# Design review: a nanobody against a DUF2004 protein

The target was a DUF2004 domain-containing protein from Bacteroidaceae.

Target sequence: MKTQVTHLGMIDSENRQQSYGARIQLDGKEVYVDLNFYTLRPDASGWAEVYEDYITHLAEHRRTVETALRRDFEKGGIVRKYIDCHLKELPSSILEKMLAPAPPSLSPEERLLSLLSLKRIGLYPGDDAYAVWDYTPGWQYTDQLIVGNTDEAGKLEYVSWES

Starting nanobody, numbered sequentially along the chain: QVQLQESGGGLVQAGGSLRLSCAASGYIPGLHFMGWYRQAPGKEREFVAAIIFDDRTEYADSVKGRFTISRDNAKNTVYLQMNSLKPEDTAVYYCAAKVFGKRVKKYWGQGTQVTVSS

All structures and outcomes described here were predicted by computation, and none was measured in an experiment.

## The CDR loops and the target surface around Tyr32 and Trp139

The first mutant was F33V/F53Y/R103D. In the starting nanobody, Phe33 touched target Trp139, Phe53 lay against target Tyr32, Arg120 and Trp139 with a backbone hydrogen bond to Arg23, and Arg103 formed a salt bridge with target Glu162. The combination was predicted to be deleterious, and the starting design remained the current lead. Val33 still reached target Trp139, but Tyr53 kept only Tyr32, and Asp103 placed a negative charge beside target Glu162. Lost packing and charge repulsion were both plausible causes.

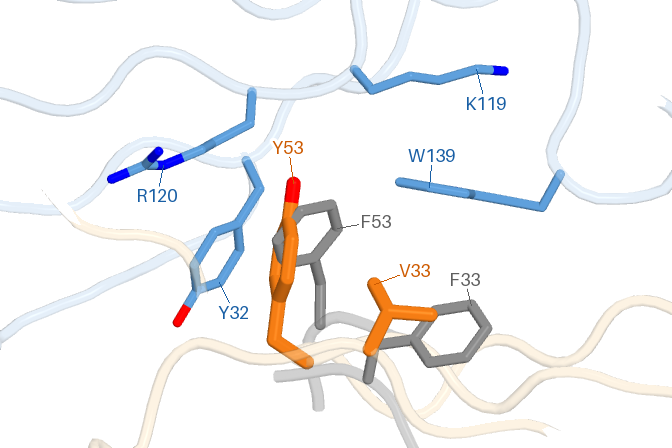
F53Y and F33V near target Tyr32, Lys119, Arg120 and Trp139, with old side chains in gray, new ones in orange and target residues in blue. Here and below, any dashes link polar atoms that lie close in one sampled model; a bond that most other predictions lack is treated as absent in the text.

Y27T replaced a CDR1 tyrosine that rested against target Gln17 and hydrogen-bonded to its backbone. The substitution was predicted to be neutral and was not kept. Thr27 made no lasting contact with the target, which suggested that the tyrosine's interactions had contributed little.

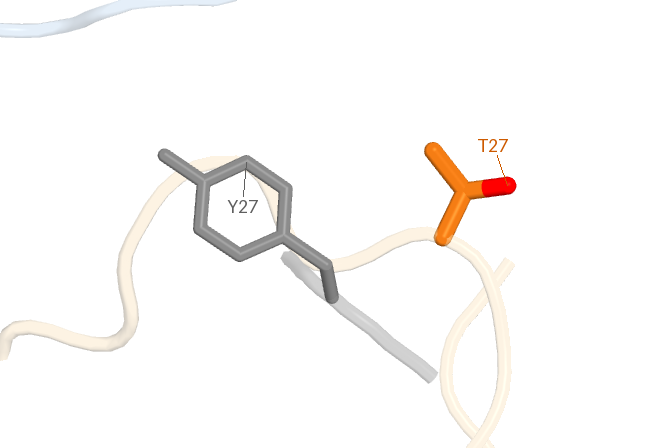
Y27T, with the old binder laid onto the new pose and no target residue close enough to be drawn.

R56E reversed the charge of a CDR2 arginine that sat close to the positively charged target Lys119. Computed binding went up, and this mutant became the current lead. Glu56 formed a salt bridge with that lysine, so turning repulsion into attraction was the likely reason. Binder Glu58 also gained contacts with target Trp139 and Gln140, and binder Lys98 hydrogen-bonded to the backbone of target Asp143.

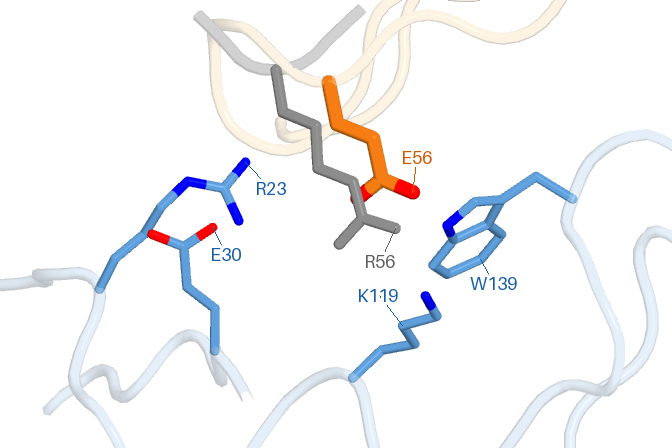
R56E with target Arg23, Glu30, Lys119 and Trp139.

Y27S/G30N/V104R altered both CDR1 and CDR3. Tyr27 had leaned on target Gln17, Gly30 had no stable partner, and Val104 only grazed target Leu145 and Glu162. The mutant was a better predicted binder, and all three substitutions joined R56E in the current lead. The new residues did little directly: Ser27 had no regular contact, Asn30 brushed target Ser19 and Tyr32, and Arg104 just reached target Glu162 and Ser163. Elsewhere, binder Phe53, Glu56 and Phe100 gained contacts with target Lys119, Trp139 and Leu145, respectively. The loops may have settled into a better fit, but no single substitution could be credited.

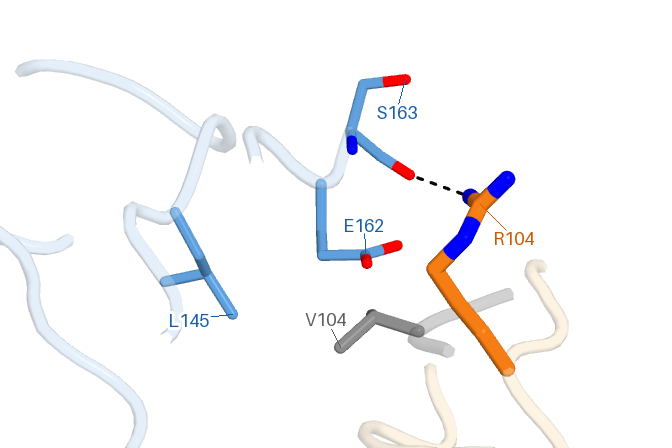
V104R with target Leu145, Glu162 and Ser163.

## CDR2 and CDR3 around target Arg120

F100Y added a hydroxyl to a CDR3 ring that lay against target Arg120, Trp139 and Leu145. Predicted binding was essentially unchanged, so Phe100 stayed. Tyr100 retained the contacts with target Trp139 and Leu145 but lost Arg120, suggesting that the two hydrophobic partners accounted for much of the ring's value.

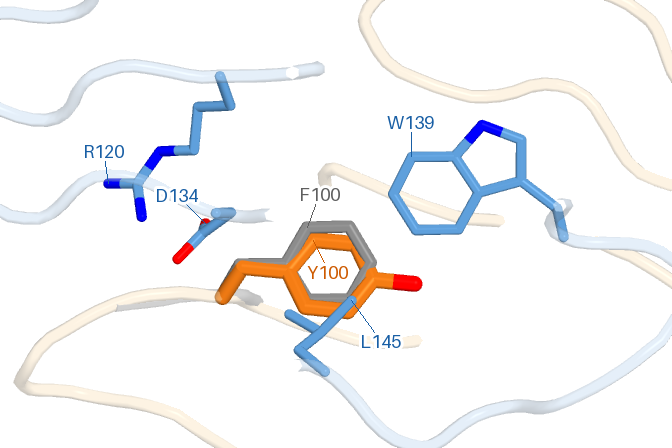
F100Y with target Arg120, Asp134, Trp139 and Leu145.

F53W enlarged the CDR2 ring nestled among target Tyr32, Lys119, Arg120 and Trp139, at a position whose backbone hydrogen-bonded to target Arg23. The result was a large predicted loss, and the mutant was dropped. Trp53 kept only target Tyr32 and Arg120. Binder Glu56 also lost its hydrogen bond to target Trp139, and binder Phe100 came away from target Arg120 and Leu145. The indole was probably too bulky for the space and displaced its neighbours.

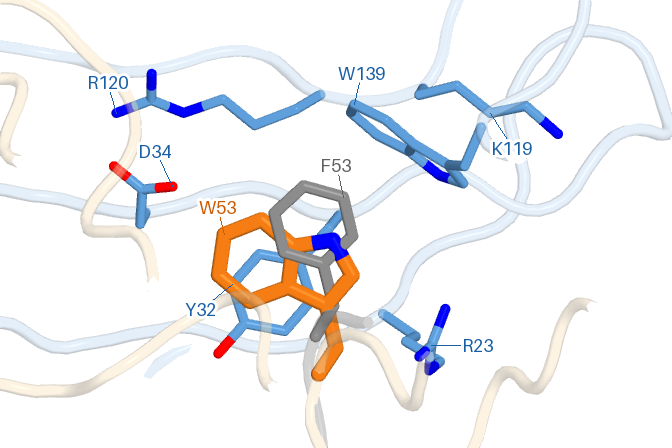
F53W with target Arg23, Tyr32, Asp34, Lys119, Arg120 and Trp139.

I52D/R103E/R104H made the loops more acidic. Ile52 had contacted target Trp139 and made a backbone hydrogen bond to Arg23, Arg103 had rested on target Tyr38, and Arg104 had skimmed target Glu162 and Ser163. Computed binding fell sharply, and the current lead stood. His104 hydrogen-bonded to target Asp134 and touched Leu145 and Glu162, but Asp52 and Glu103 found no stable partners. Binder Phe53 and Glu56 both lost target Trp139, and the salt bridge to target Lys119 disappeared. A carboxylate replacing a hydrophobic side chain may have loosened CDR2, although I52D was not tested alone.

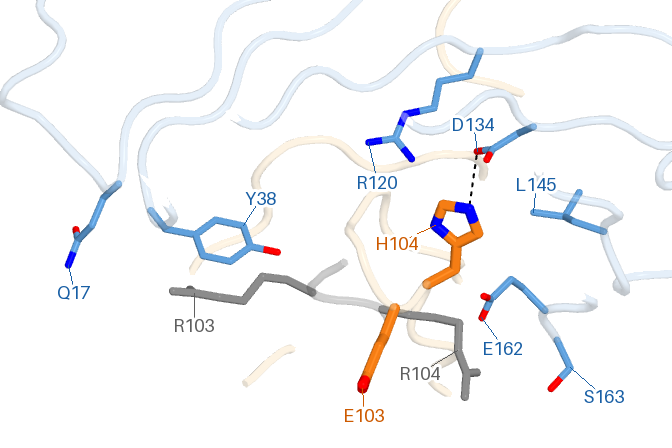
R104H and R103E with target residues including Tyr38, Asp134, Leu145 and Glu162.

In N30K/F53R/R104E, the residues replaced were Asn30, lightly touching target Ser19 and Tyr32; Phe53, seated among target Tyr32, Lys119, Arg120 and Trp139; and Arg104, at the edge of target Glu162 and Ser163. The mutant was a far poorer predicted binder and was set aside. It could not be placed reliably on the target, so no contacts were available to explain the result. On chemical grounds, an arginine facing target Lys119 and Arg120 was a reasonable suspect.

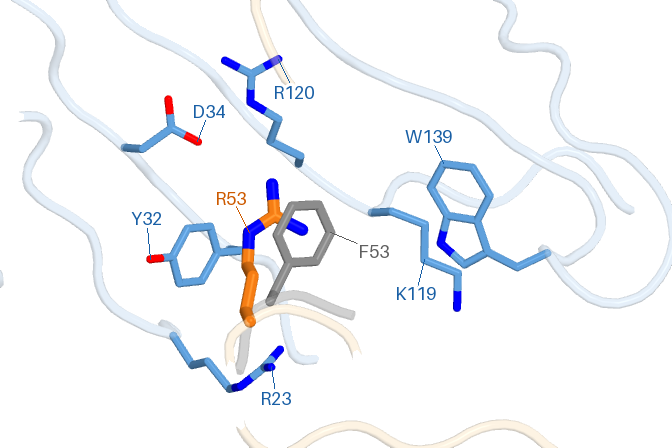
F53R with target Arg23, Tyr32, Asp34, Lys119, Arg120 and Trp139.

## CDR3 and neighbouring loops, from target Tyr124 to Asp143

G101W put a large side chain on a CDR3 glycine that made only glancing contact with target Arg120 and Tyr124. It was predicted to impair binding severely and was not adopted. Trp101 lay against target Tyr38, while binder Lys102 lost its backbone hydrogen bond to target Tyr124. More distant packing against target Gln140 and Lys97 was also lost. Making room for the ring probably shifted the loop and the nanobody with it.

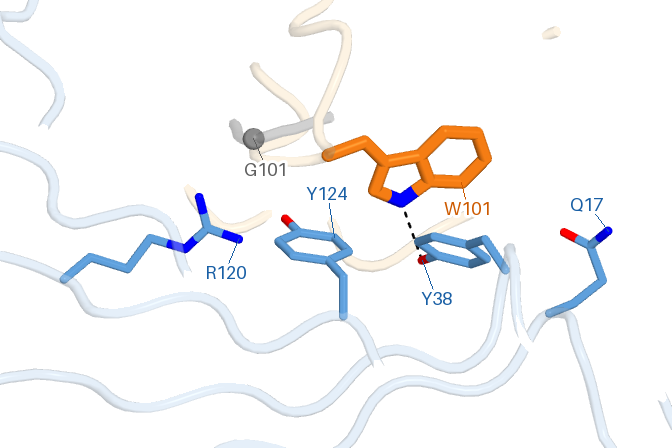
G101W with target Gln17, Tyr38, Arg120 and Tyr124.

K98R exchanged one basic residue for another at a CDR3 position that scarcely reached target Asp143. This was predicted to be beneficial and was carried into the current lead. Arg98 lay along target Asp143 and hydrogen-bonded to its backbone, and binder Lys106 gained a contact with target Ser163. Arginine's longer reach and additional hydrogen-bond donors likely suited this target loop.

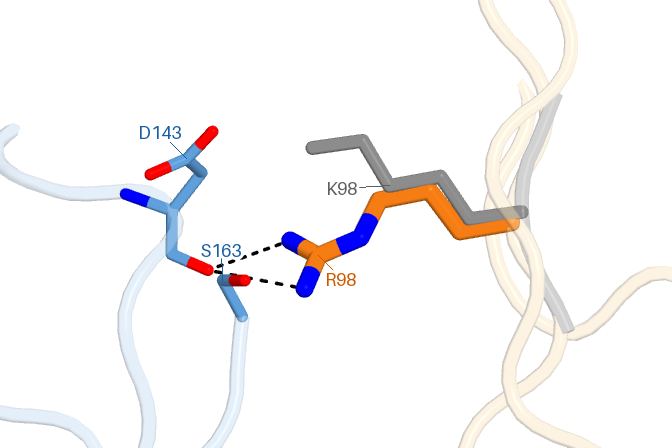
K98R with target Asp143 and Ser163.

F53Y/R98K/K106P reversed that substitution and added two others. Phe53 had occupied its site beside target Trp139, Arg98 had held the backbone of target Asp143, and Lys106 had formed a salt bridge with the same aspartate while touching target Ser163. A large predicted loss followed, and none of the three was kept. Lys98 still engaged target Asp143, but Pro106 had no lasting contact, and Tyr53 lost target Arg23, Lys119 and Trp139. The resemblance to Trp53 suggested that even a hydroxyl crowded this site, though the reversion and the rigid proline may also have contributed.

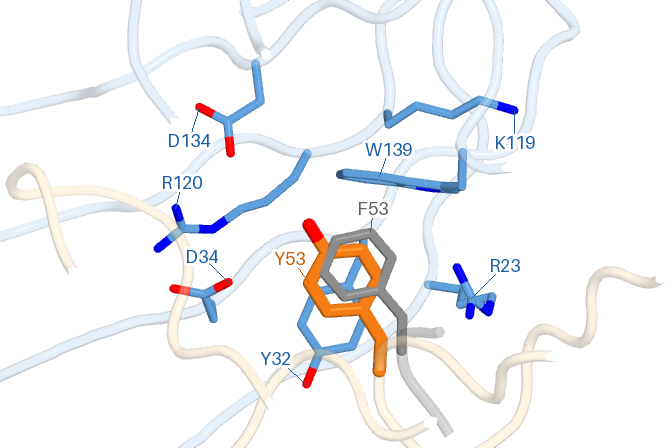
F53Y with target residues including Arg23, Tyr32, Lys119, Arg120 and Trp139.

N30S/I52V/R104F replaced Asn30, which touched target Ser19; Ile52, which engaged target Arg23 and Trp139; and Arg104, which by now formed a salt bridge with target Glu162. Computed binding held about level, and the current lead was retained. Ser30 only brushed its partner, Val52 preserved both of isoleucine's interactions, and Phe104 lay against target Glu162 and Ser163. A smaller branched side chain seemed adequate at position 52, and the lost salt bridge was apparently either minor or offset by new contacts.

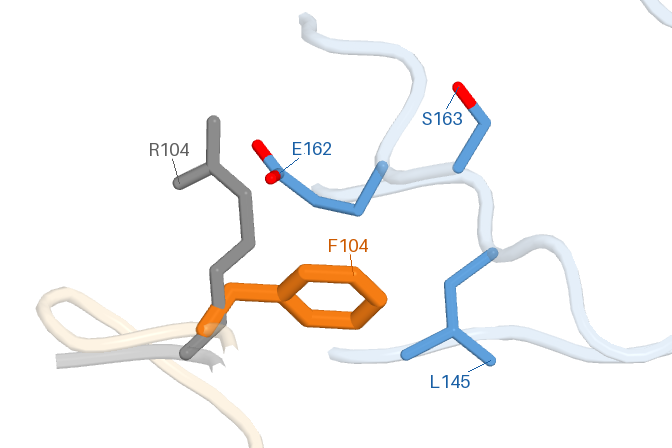
R104F with target Leu145, Glu162 and Ser163.

## The CDR3 tip and the flanking salt bridges

G101A added a methyl group where the binder's glycine lightly touched target Arg120, Tyr124, Val132, Asp134 and Glu162. The substitution was predicted to be strongly deleterious, so glycine stayed. Like Trp101, Ala101 contacted target Tyr38. Binder Lys102 lost its packing against target Ala129, and binder Arg104 gained a salt bridge with target Asp134 but came close to the like-charged Arg120. The loop appeared to need either glycine's small size or a backbone conformation that other residues adopt poorly.

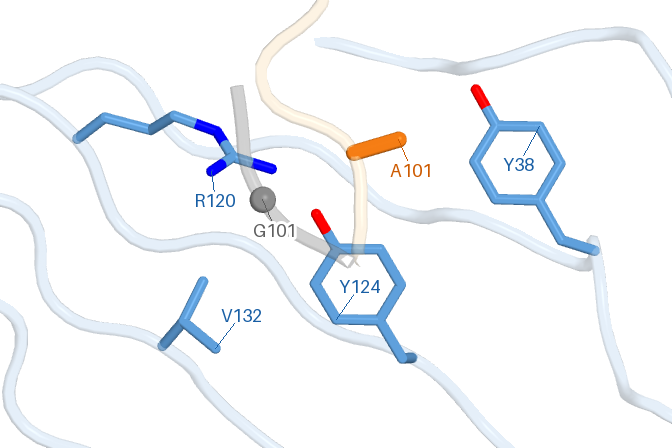
G101A with target Tyr38, Arg120, Tyr124 and Val132.

F100A removed the ring that spanned target Arg120, Trp139 and Leu145. Computed binding dropped steeply, and the mutant was discarded. Ala100 made only faint contact with target Tyr38, Arg120 and Tyr124, and binder Phe53, Glu56 and Lys102 all lost interactions. Together with the neutral prediction for tyrosine, this suggested that an aromatic ring here covered the hydrophobic patch and helped position both loops.

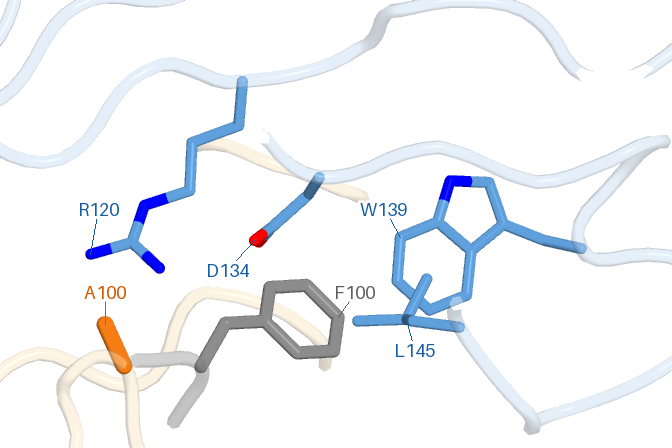
F100A with target Arg120, Asp134, Trp139 and Leu145.

K106R changed the CDR3 lysine that paired with target Asp143 and touched Ser163. Neither a gain nor a loss was predicted, and Lys106 remained. Arg106 kept the salt bridge and added packing and a hydrogen bond to the aspartate's backbone, while giving up target Ser163. The shared positive charge may have mattered more than these details.

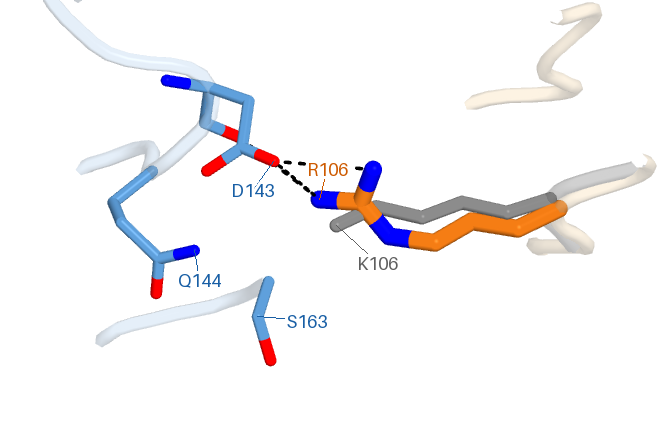
K106R with target Asp143, Gln144 and Ser163.

G101I introduced a branched side chain at the glycine lying near target Arg120, Tyr124, Val132, Asp134 and Glu162. This mutant was a much poorer predicted binder and was not carried forward. Ile101 also met target Tyr38, which binder Arg103 no longer touched, and binder Lys102 and Arg104 changed contacts as they had with alanine. Small, branched and aromatic replacements had all fared alike, pointing to a need for glycine itself.

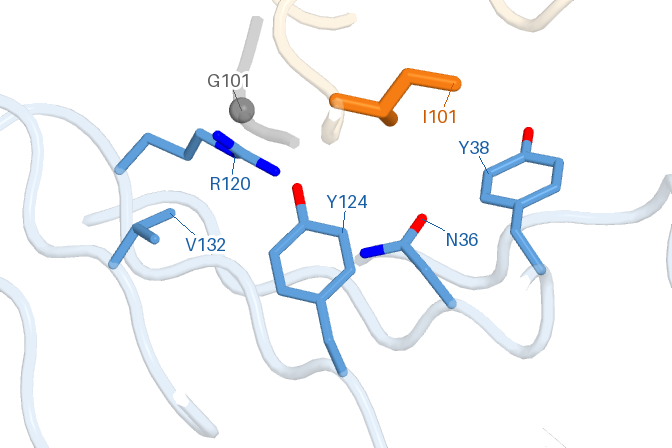
G101I with target Asn36, Tyr38, Arg120, Tyr124 and Val132.

D55N removed the charge from a CDR2 aspartate that formed a salt bridge with target Arg23. The change was predicted to be neutral, and Asp55 was retained. Asn55 hydrogen-bonded to the same arginine and rested against it, which probably made up for the lost ion pair.

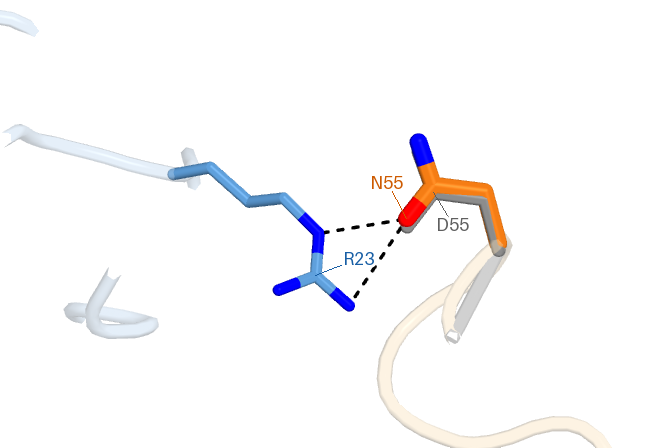
D55N with target Arg23.

## The interface as a whole

The best design carried Y27S/G30N/R56E/K98R/V104R. It was a far better predicted binder than the starting nanobody, and its interface was modelled with confidence.

Final sequence: QVQLQESGGGLVQAGGSLRLSCAASGSIPNLHFMGWYRQAPGKEREFVAAIIFDDETEYADSVKGRFTISRDNAKNTVYLQMNSLKPEDTAVYYCAARVFGKRRKKYWGQGTQVTVSS

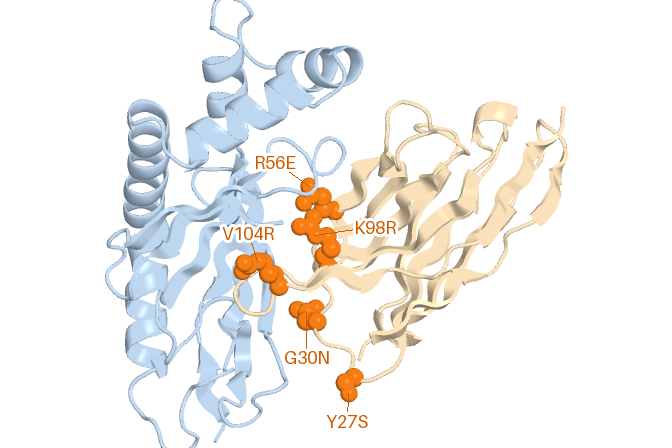
The final complex, with the target in pale blue, the binder in pale orange and the side chains that differ from the start as orange spheres.

The predictions favored a closely fitted hydrophobic core against target Trp139 and Arg120. On the binder, this meant phenylalanine at 53, an aromatic ring at 100 (phenylalanine or tyrosine) and a branched aliphatic residue at 52 (isoleucine or, in one combination, valine). They also favored glycine at 101, which probably let binder Lys102 lie along target Tyr124, Asp127, Ala129 and Val132.

Around that core, the predictions favored complementary side chains: glutamate at binder position 56 opposite target Lys119 and Arg23, arginine at 98 reaching the backbone of target Asp143, and lysine or arginine at 106 pairing with its side chain. Binder position 55 accepted aspartate or asparagine, and positions 27, 30 and 104 appeared to tolerate some variety.

The clearest things to avoid were a side chain at binder position 101, tryptophan at 53, loss of the ring at 100 and a positive charge at 56. Tyrosine or arginine at 53, acidic residues at 52, 103 or 104, and proline at 106 were also suspect, although their predicted losses came only in combination with other substitutions.